# Side-chain substitutions in a minibinder against a nuclear transport factor 2 family protein

How does a small helical binder cover an aromatic surface while accommodating the charges around it? This site on a nuclear transport factor 2 family protein from Chryseobacterium combines strands rich in phenylalanine and tyrosine with helices and loops bearing basic and acidic side chains.

Target sequence: MKSLIFLLLLSFNLSFAQTQDEINLRRLANEYTSLLNSAGKEEQLYKMFFGDVQVSGIFTQRSFAKRRERIPDVSQIYTQDYKTFISGFKKYQSENKTDHVKIMTDGEIASVVSDYSCFYKDVMEHWGKEILTFVKINDEWKISAITFSVELAHHFKQPSLQERTKKQ

Starting binder, 73 residues: MEDDPTEEEILEALKRLPGQDPEELLEKLKKAADSSYEEVLKALGIDGFAARFPFARVIDYVIGKFRKRKKKR

Modelled complex:
């Protein structure tokens, strides 16, 4: 009886800690998008990052193939530091929307995967998957990497949320 | 195709680049079309991701149309 009660209490504590981490990670992912979409607020946004974080975008195979039809020397993968990425995003007045969020974590590291779409004045320009990689440092979740795939909307329309969440 | 930008759409996109006249930017882009993609972005004063994703439709079209690869015979 005492061993079973101890195992149940331990299981409850582990479940509560993971639930709290998922709540916090979802809040932080939303905060990142909100701050990224805002005019200014770079200092507040930079505090969400740990270290020399790189942001990487990769064209999907089919979008890359479409680009190469016109521009044979174009690259498929682009990487830059997070401050340069944020500065450019705000300078060119881009706006991201995210949905279909999935979180995986062990309480030490986390992956927040979203469907994203990027707009200029309500016109979608590109869309894909976005991965925010987090690490927990001194009991705070910080972004340690960002990776996203790119479909160009003028070549390939984003499917509806219903289609993106539908079982095959 | 119906997905190609019109000249008006091209000029509107180029307005997003601060400090330069969109028609002058378009002429710079046409004249730089034979340079590497990275050199074209540099000539327009574009850095980072700005032209790789949000401007791709416009820049790819203009480069694709005005690059001289067809004139070598």

All structures here are computer models, and every outcome is a prediction from scoring them, not a measurement. Each round applies several substitutions to the incumbent, the best design so far. Substituted residues always belong to the binder, and their partners are labelled as the target's.

## Round 1: Arg16 to Tyr, Ser36 to Pro, Tyr61 to Ser

Binder Arg16, in the first helix, forms a salt bridge with target Glu125, lies against target Tyr120 and hydrogen-bonds to the backbone of target Tyr92. Binder Ser36 and Tyr61 only graze the target.

The variant ranks worse and is dropped. The new tyrosine stays with target Tyr120 but gives up arginine's other partners, which probably explains the loss.

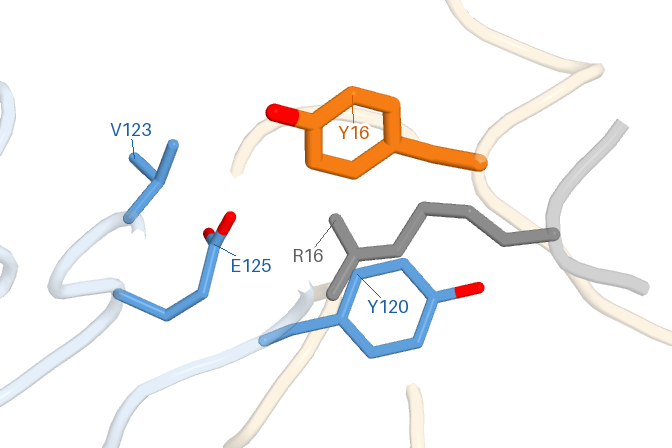
Arg16 to Tyr near target Tyr120 and Glu125, with the old binder overlaid on the new pose (old side chain gray, new orange, target residues blue). In every panel, a dashed line is a polar contact in that particular model; the discussion ignores those that don't recur across predictions.

## Round 2: Leu17 to Trp, Pro18 to Glu, Ala51 to Glu

Loop residues Leu17 and Pro18 rest on target Tyr92 and Lys91, respectively, while Ala51 has no consistent partner.

The result is a large predicted loss. No reliable binding pose emerges, so contacts cannot show which substitution is responsible.

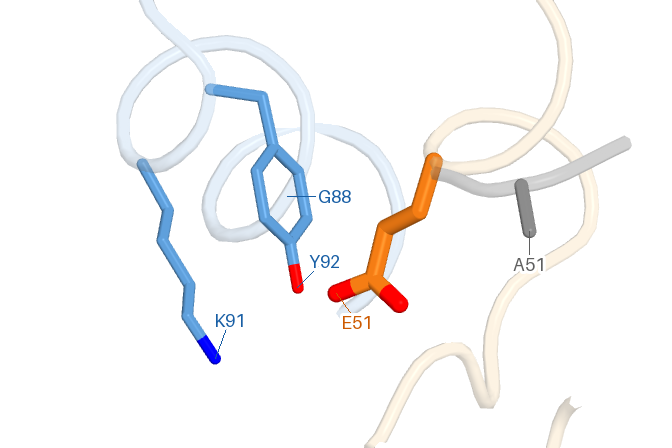
Ala51 to Glu, overlaid on the earlier pose, near target Gly88, Lys91 and Tyr92.

## Round 3: Asp3 to Glu, Arg16 to Tyr, Phe49 to Ile

Asp3 brushes target His154, and Arg16 pairs with target Glu125. Phe49, in the fourth helix, spreads across target Val55, Tyr78, Thr79, Gln80, Phe85 and Phe148.

The calculation disfavors this combination. Isoleucine keeps only target Tyr78, Gln80 and Phe85, and tyrosine again lacks the salt bridge. The change at position 16 could account for the loss by itself, so the smaller footprint need not be at fault.

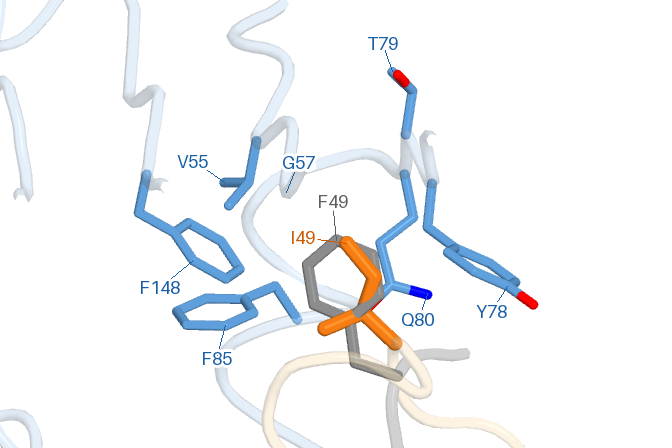
Phe49 to Ile among target Tyr78, Gln80, Phe85 and Phe148.

## Round 4: Ile46 to Leu, Arg57 to Met, Asp60 to Asn

Ile46 just reaches target Tyr92. In the fifth helix, Arg57 leans on target His154, while Asp60 pairs with target Arg67 and touches target Ile71.

This design is far inferior by the score and cannot be placed with confidence. Neutralizing Asp60 would remove a salt bridge, a plausible but unisolated cause.

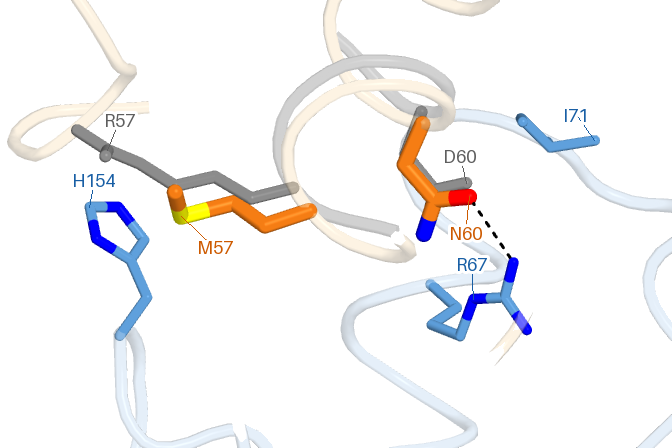
Asp60 to Asn and Arg57 to Met near target Arg67, Ile71 and His154.

## Round 5: Phe55 to Asn, Arg57 to Asp

Phe55, in a loop, meets target Tyr92, and Arg57 lies against target His154.

The pair is predicted to destabilize the complex greatly, and the pose is uncertain. Both replacements are short and polar, so they may offer these rings too little surface.

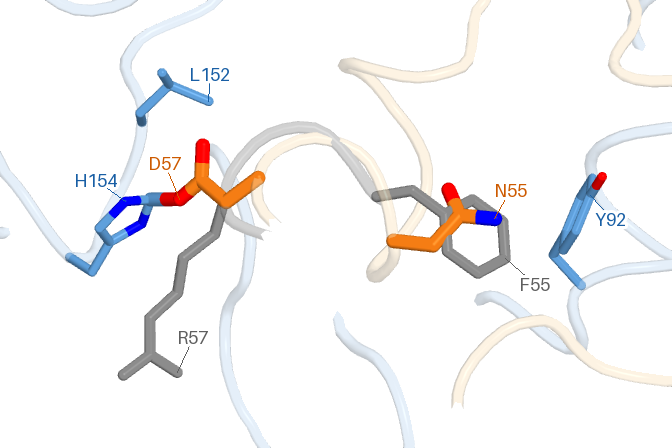
Arg57 to Asp and Phe55 to Asn near target Tyr92, Leu152 and His154.

## Round 6: Phe49 to Leu, Asp60 to Tyr

Phe49 covers the patch around target Tyr78, and Asp60 complements the charge of target Arg67.

The variant ranks far worse, with no dependable pose. As in round 4, the carboxylate at position 60 is gone, which strengthens that suspicion without clearing leucine.

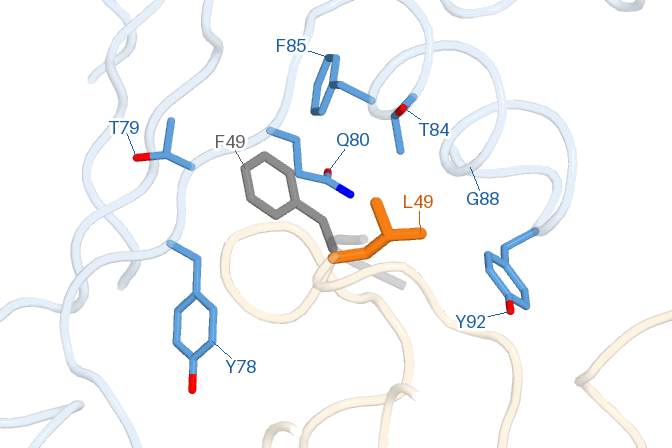
Phe49 to Leu near target Tyr78, Gln80 and Phe85.

## Round 7: Arg16 to Lys, Leu17 to Phe, Ala51 to Glu

Arg16 links target Tyr92, Tyr120 and Glu125. Leu17 also touches target Tyr92, while Ala51 is unengaged.

The outcome is a predicted loss, although Glu51 gains a salt bridge to target Lys91. Phe17 scarcely reaches target Tyr92, and Lys16 leaves target Glu125 for a spot near the like-charged target Lys121. Positive charge alone apparently cannot replace arginine's reach and branched hydrogen-bonding group.

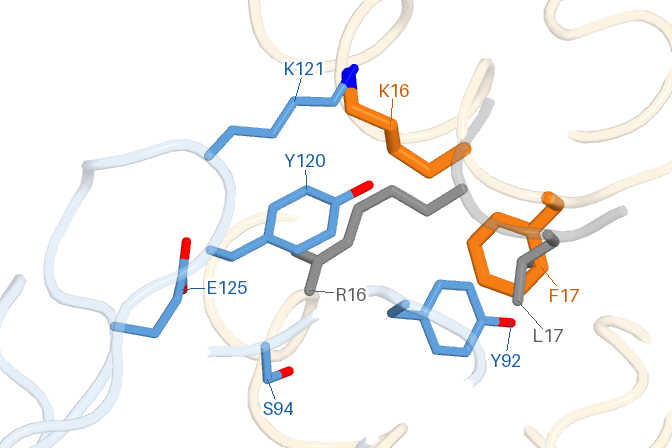
Arg16 to Lys and Leu17 to Phe near target Tyr92, Tyr120, Lys121 and Glu125.

## Round 8: Phe49 to Pro, Arg52 to Gln, Tyr61 to Ser

Phe49 and Arg52 both contact target Tyr78 from the fourth helix, while Tyr61 skims target Arg70.

The calculation favors this variant, and all three substitutions enter the incumbent. Gln52 keeps target Tyr78 and adds a hydrogen bond to target Arg67. Pro49 covers only target Tyr78 and Gln80, but the backbone of binder Ala50 now bonds to that glutamine.

A neutral amide may suit the nearby target arginine better than another positive charge, and proline may steady the local backbone. Their contributions cannot be separated.

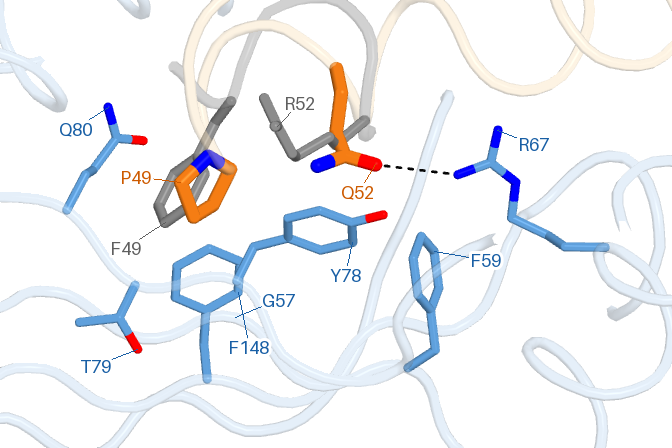
Phe49 to Pro and Arg52 to Gln near target Arg67, Tyr78 and Gln80.

## Round 9: Pro18 to Lys, Phe53 to Ile, Asp60 to Asn

Pro18 touches target Lys91, and Asp60 pairs with target Arg67. Phe53 nestles among target Gly57, Phe59, His126, Phe148 and Val150.

The set is strongly disfavored, leaving no trustworthy pose. Repulsion between lysines, poorer filling of the aromatic patch and a missing salt bridge are all possible causes.

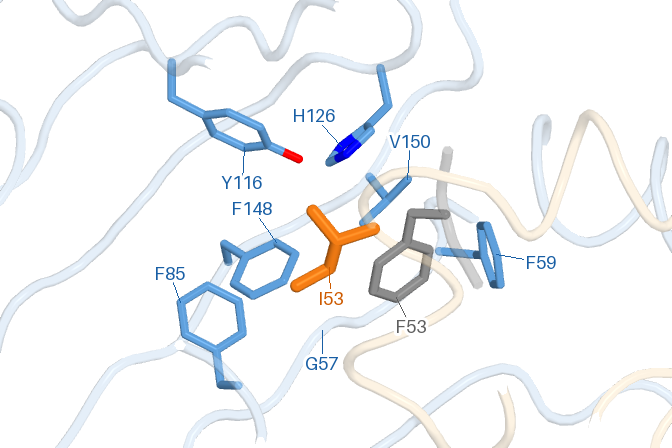
Phe53 to Ile, overlaid on the earlier pose, among target Phe59, His126, Phe148 and Val150.

## Round 10: Ser36 to Pro, Ile46 to Phe

Both loop residues make only glancing contact, Ser36 with target Asp73 and Ile46 with target Tyr92.

The pair yields a predicted gain and is carried forward. Phe46 now packs against target Tyr92, while Pro36 remains peripheral. Binder Asp47 gains a hydrogen bond to target Ser87, and binder Pro54 meets target Glu125. Contact between the aromatic rings is the likelier explanation, though proline could help by stiffening its loop.

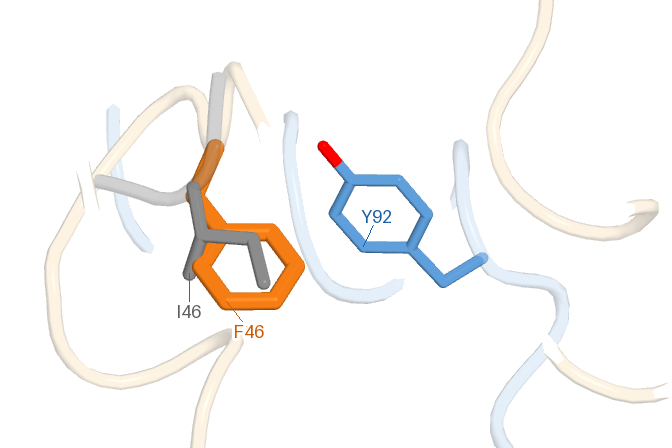
Ile46 to Phe beside target Tyr92.

## Round 11: Tyr37 to Lys, Arg67 to Glu

Tyr37, in the third helix, lies across target Ile71, Asp73 and Val74 and hydrogen-bonds to target Arg67. The binder's own Arg67 pairs with target Asp73.

The design ranks far worse. Lys37 takes over the salt bridge to target Asp73, but tyrosine's packing and hydrogen bonds vanish, as do contacts from binder Phe46 and Asp47. A relocated charge pair seemingly cannot compensate.

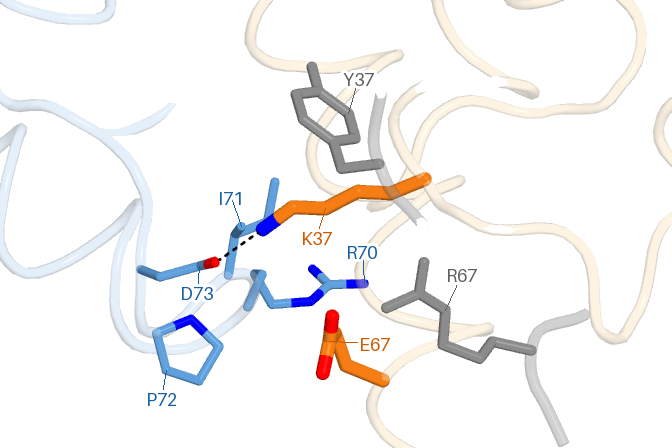
Tyr37 to Lys and Arg67 to Glu near target Arg70, Ile71 and Asp73, with the old binder overlaid on the new pose.

## Round 12: Glu2 to Asp, Arg16 to Tyr, Pro54 to Gln

Glu2 has no regular partner, whereas Arg16 and Pro54 both contact target Glu125.

A large predicted loss follows. Tyr16 retains only packing with target Tyr120, and Gln54 bonds to target Ser94 and the backbone of target Phe119. Neither engages target Glu125, which may outweigh the new bonds.

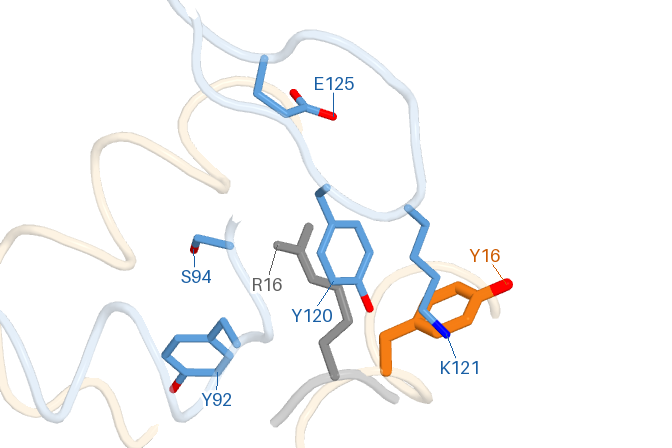
Arg16 to Tyr near target Tyr92, Tyr120 and Glu125.

## Round 13: Asp47 to Glu, Ala50 to Gln, Phe66 to Ile

Asp47 hydrogen-bonds to target Ser87 and pairs with target Lys91. Ala50 contacts target Gln80 and Phe85, and Phe66 has no lasting contact.

The variant is about level by the score, so the incumbent stays. Glu47 preserves aspartate's interactions and adds packing, while Gln50 adds hydrogen bonds to target Val55, Tyr78 and Gln80. The richer contacts do not explain the tie; the cost of dehydrating and ordering longer polar side chains may offset them.

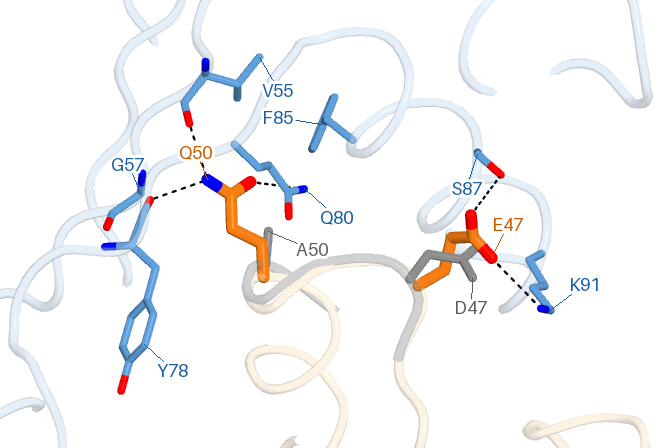
Asp47 to Glu and Ala50 to Gln near target Tyr78, Gln80, Ser87 and Lys91.

## Round 14: Arg16 to Tyr, Ala50 to Gln, Pro54 to Gln

Arg16 and Pro54 share target Glu125, and Ala50 sits against target Phe85.

The combination is far inferior by the score. Tyr16 does hydrogen-bond to target Glu125, and both glutamines reach target Ser94. However, binder Asp4, Leu17 and Pro18 lose contacts, suggesting that the new bonds come at the expense of fit elsewhere.

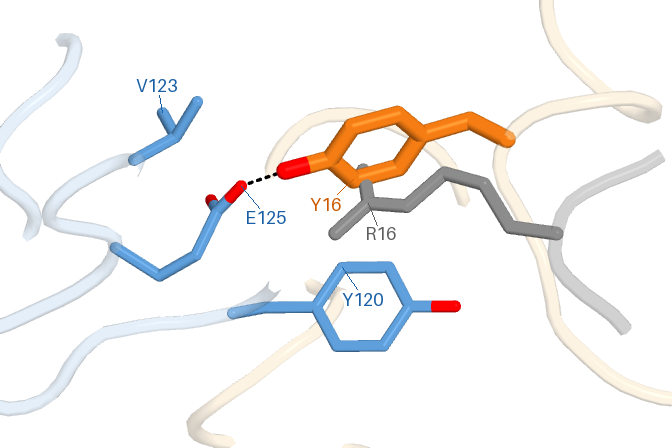
Arg16 to Tyr near target Tyr120, Val123 and Glu125, with the old binder overlaid on the new pose.

## Round 15: Phe46 to Ile, Gln52 to Leu, Pro54 to Gln

Phe46 contacts target Tyr92, Gln52 spans target Arg67 and Tyr78, and Pro54 touches target Glu125.

These changes are predicted to destabilize the complex substantially. Ile46 hardly reaches its partner, Leu52 packs but cannot hydrogen-bond through its side chain, and Gln54 turns to target Ser94. Undoing contacts acquired in rounds 8 and 10 probably contributes.

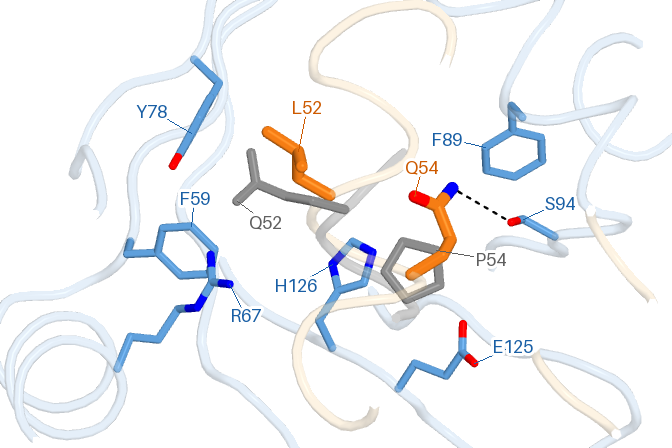
Pro54 to Gln and Gln52 to Leu near target Arg67, Tyr78, Ser94 and Glu125.

## Round 16: Arg16 to Tyr, Pro54 to Gln, Ile63 to Val

Arg16 and Pro54 adjoin target Glu125, while Ile63 rests on target Ile71.

This variant ranks worse. Valine keeps isoleucine's partner, Tyr16 hydrogen-bonds to target Glu125, and Gln54 to target Ser94. The missing salt bridge and lost packing from binder Leu17 and Pro18 are more plausible causes than the valine.

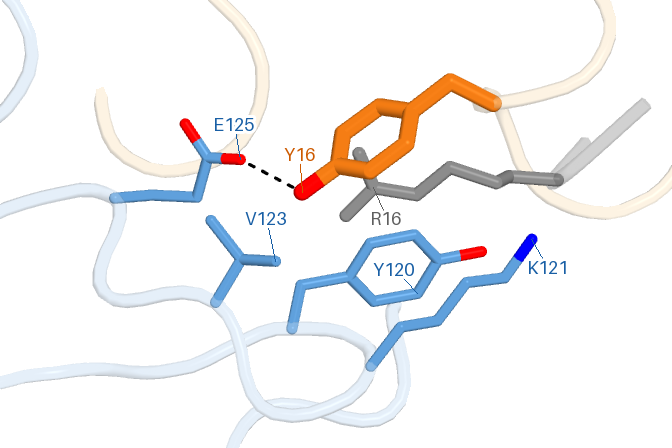
Arg16 to Tyr near target Tyr120, Lys121 and Glu125, with the old binder overlaid on the new pose.

## Round 17: Asp3 to Glu, Gln52 to Ala, Arg57 to Glu

Arg57 lies against target His154, which Asp3 only brushes. Gln52 engages target Arg67 and Tyr78.

The calculation strongly disfavors the set. Glu57 keeps the histidine contact and gains a salt bridge to target Arg70, but Ala52 has no steady partner, and binder Arg16 loses target Tyr92 and Tyr120. Those losses likely exceed the local benefit.

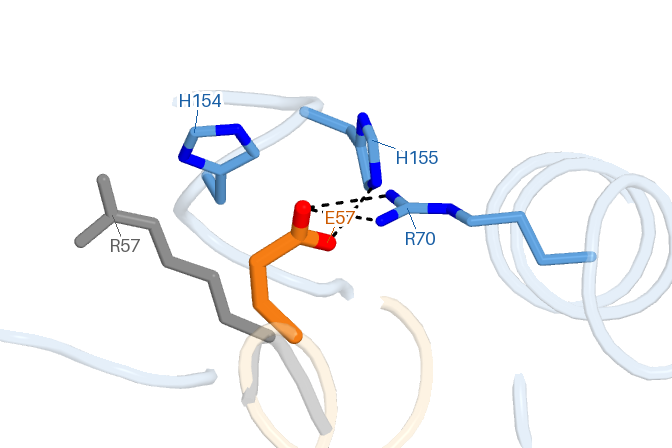
Arg57 to Glu near target Arg70, His154 and His155.

## Round 18: Arg16 to Asn, Phe53 to Ala, Phe55 to Asn

Arg16 pairs with target Glu125, Phe53 covers the target's aromatic strands, and Phe55 meets target Tyr92.

The predicted loss is large, and the binder shifts position. Asn16 makes only a backbone hydrogen bond to target Tyr120, Ala53 retains just target His126, and Asn55 disengages. Removing so much side-chain surface probably leaves the original pose unsupported.

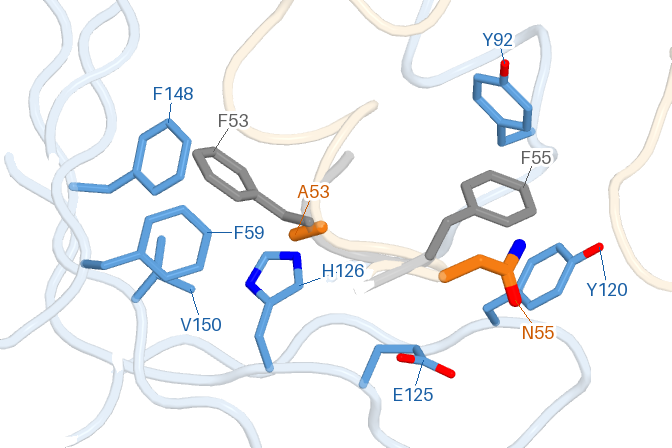
Phe53 to Ala and Phe55 to Asn near target Phe59, Tyr92, His126 and Phe148.

## The resulting design

The best design is the incumbent from round 10, which ranks far better than the start. It carries Ser36 to Pro, Ile46 to Phe, Phe49 to Pro, Arg52 to Gln and Tyr61 to Ser.

Final sequence: MEDDPTEEEILEALKRLPGQDPEELLEKLKKAADSPYEEVLKALGFDGPAAQFPFARVIDSVIGKFRKRKKKR

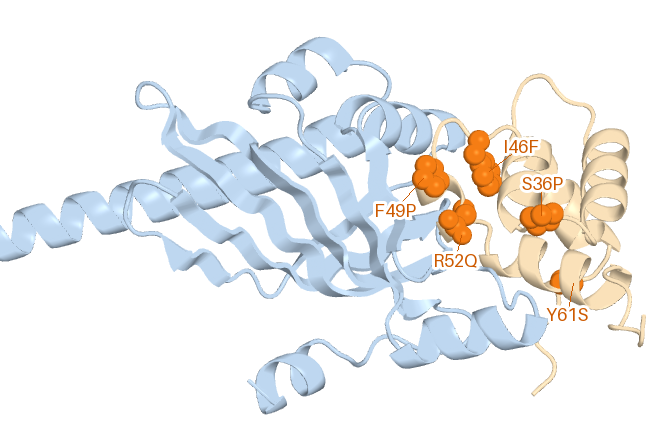
The final complex, with the target pale blue, the binder pale orange and side chains that differ from the start as orange spheres.

## What this target wants from a binder

Because substitutions come in groups, each positional preference is an inference. The predictions favor aromatic side chains at binder position 53, over target Phe59 and Phe148; at positions 46 and 55, around target Tyr92; and at position 37, where tyrosine both packs and hydrogen-bonds. Position 49 needs no aromatic ring, since proline is favored there alongside Gln52 and Ser61.

Among polar residues, the calculation favors binder Arg16 against target Glu125, binder Gln52 and Asp60 around target Arg67, and an acidic residue at position 47 beside target Lys91.

The predictions argue against replacing binder Arg16, even with lysine, removing the charge at position 60, shrinking the rings at 53 and 55, or exchanging Pro54 for glutamine. Extra hydrogen bonds alone bring no dependable predicted gain; the favored designs add contacts while keeping these anchors in place.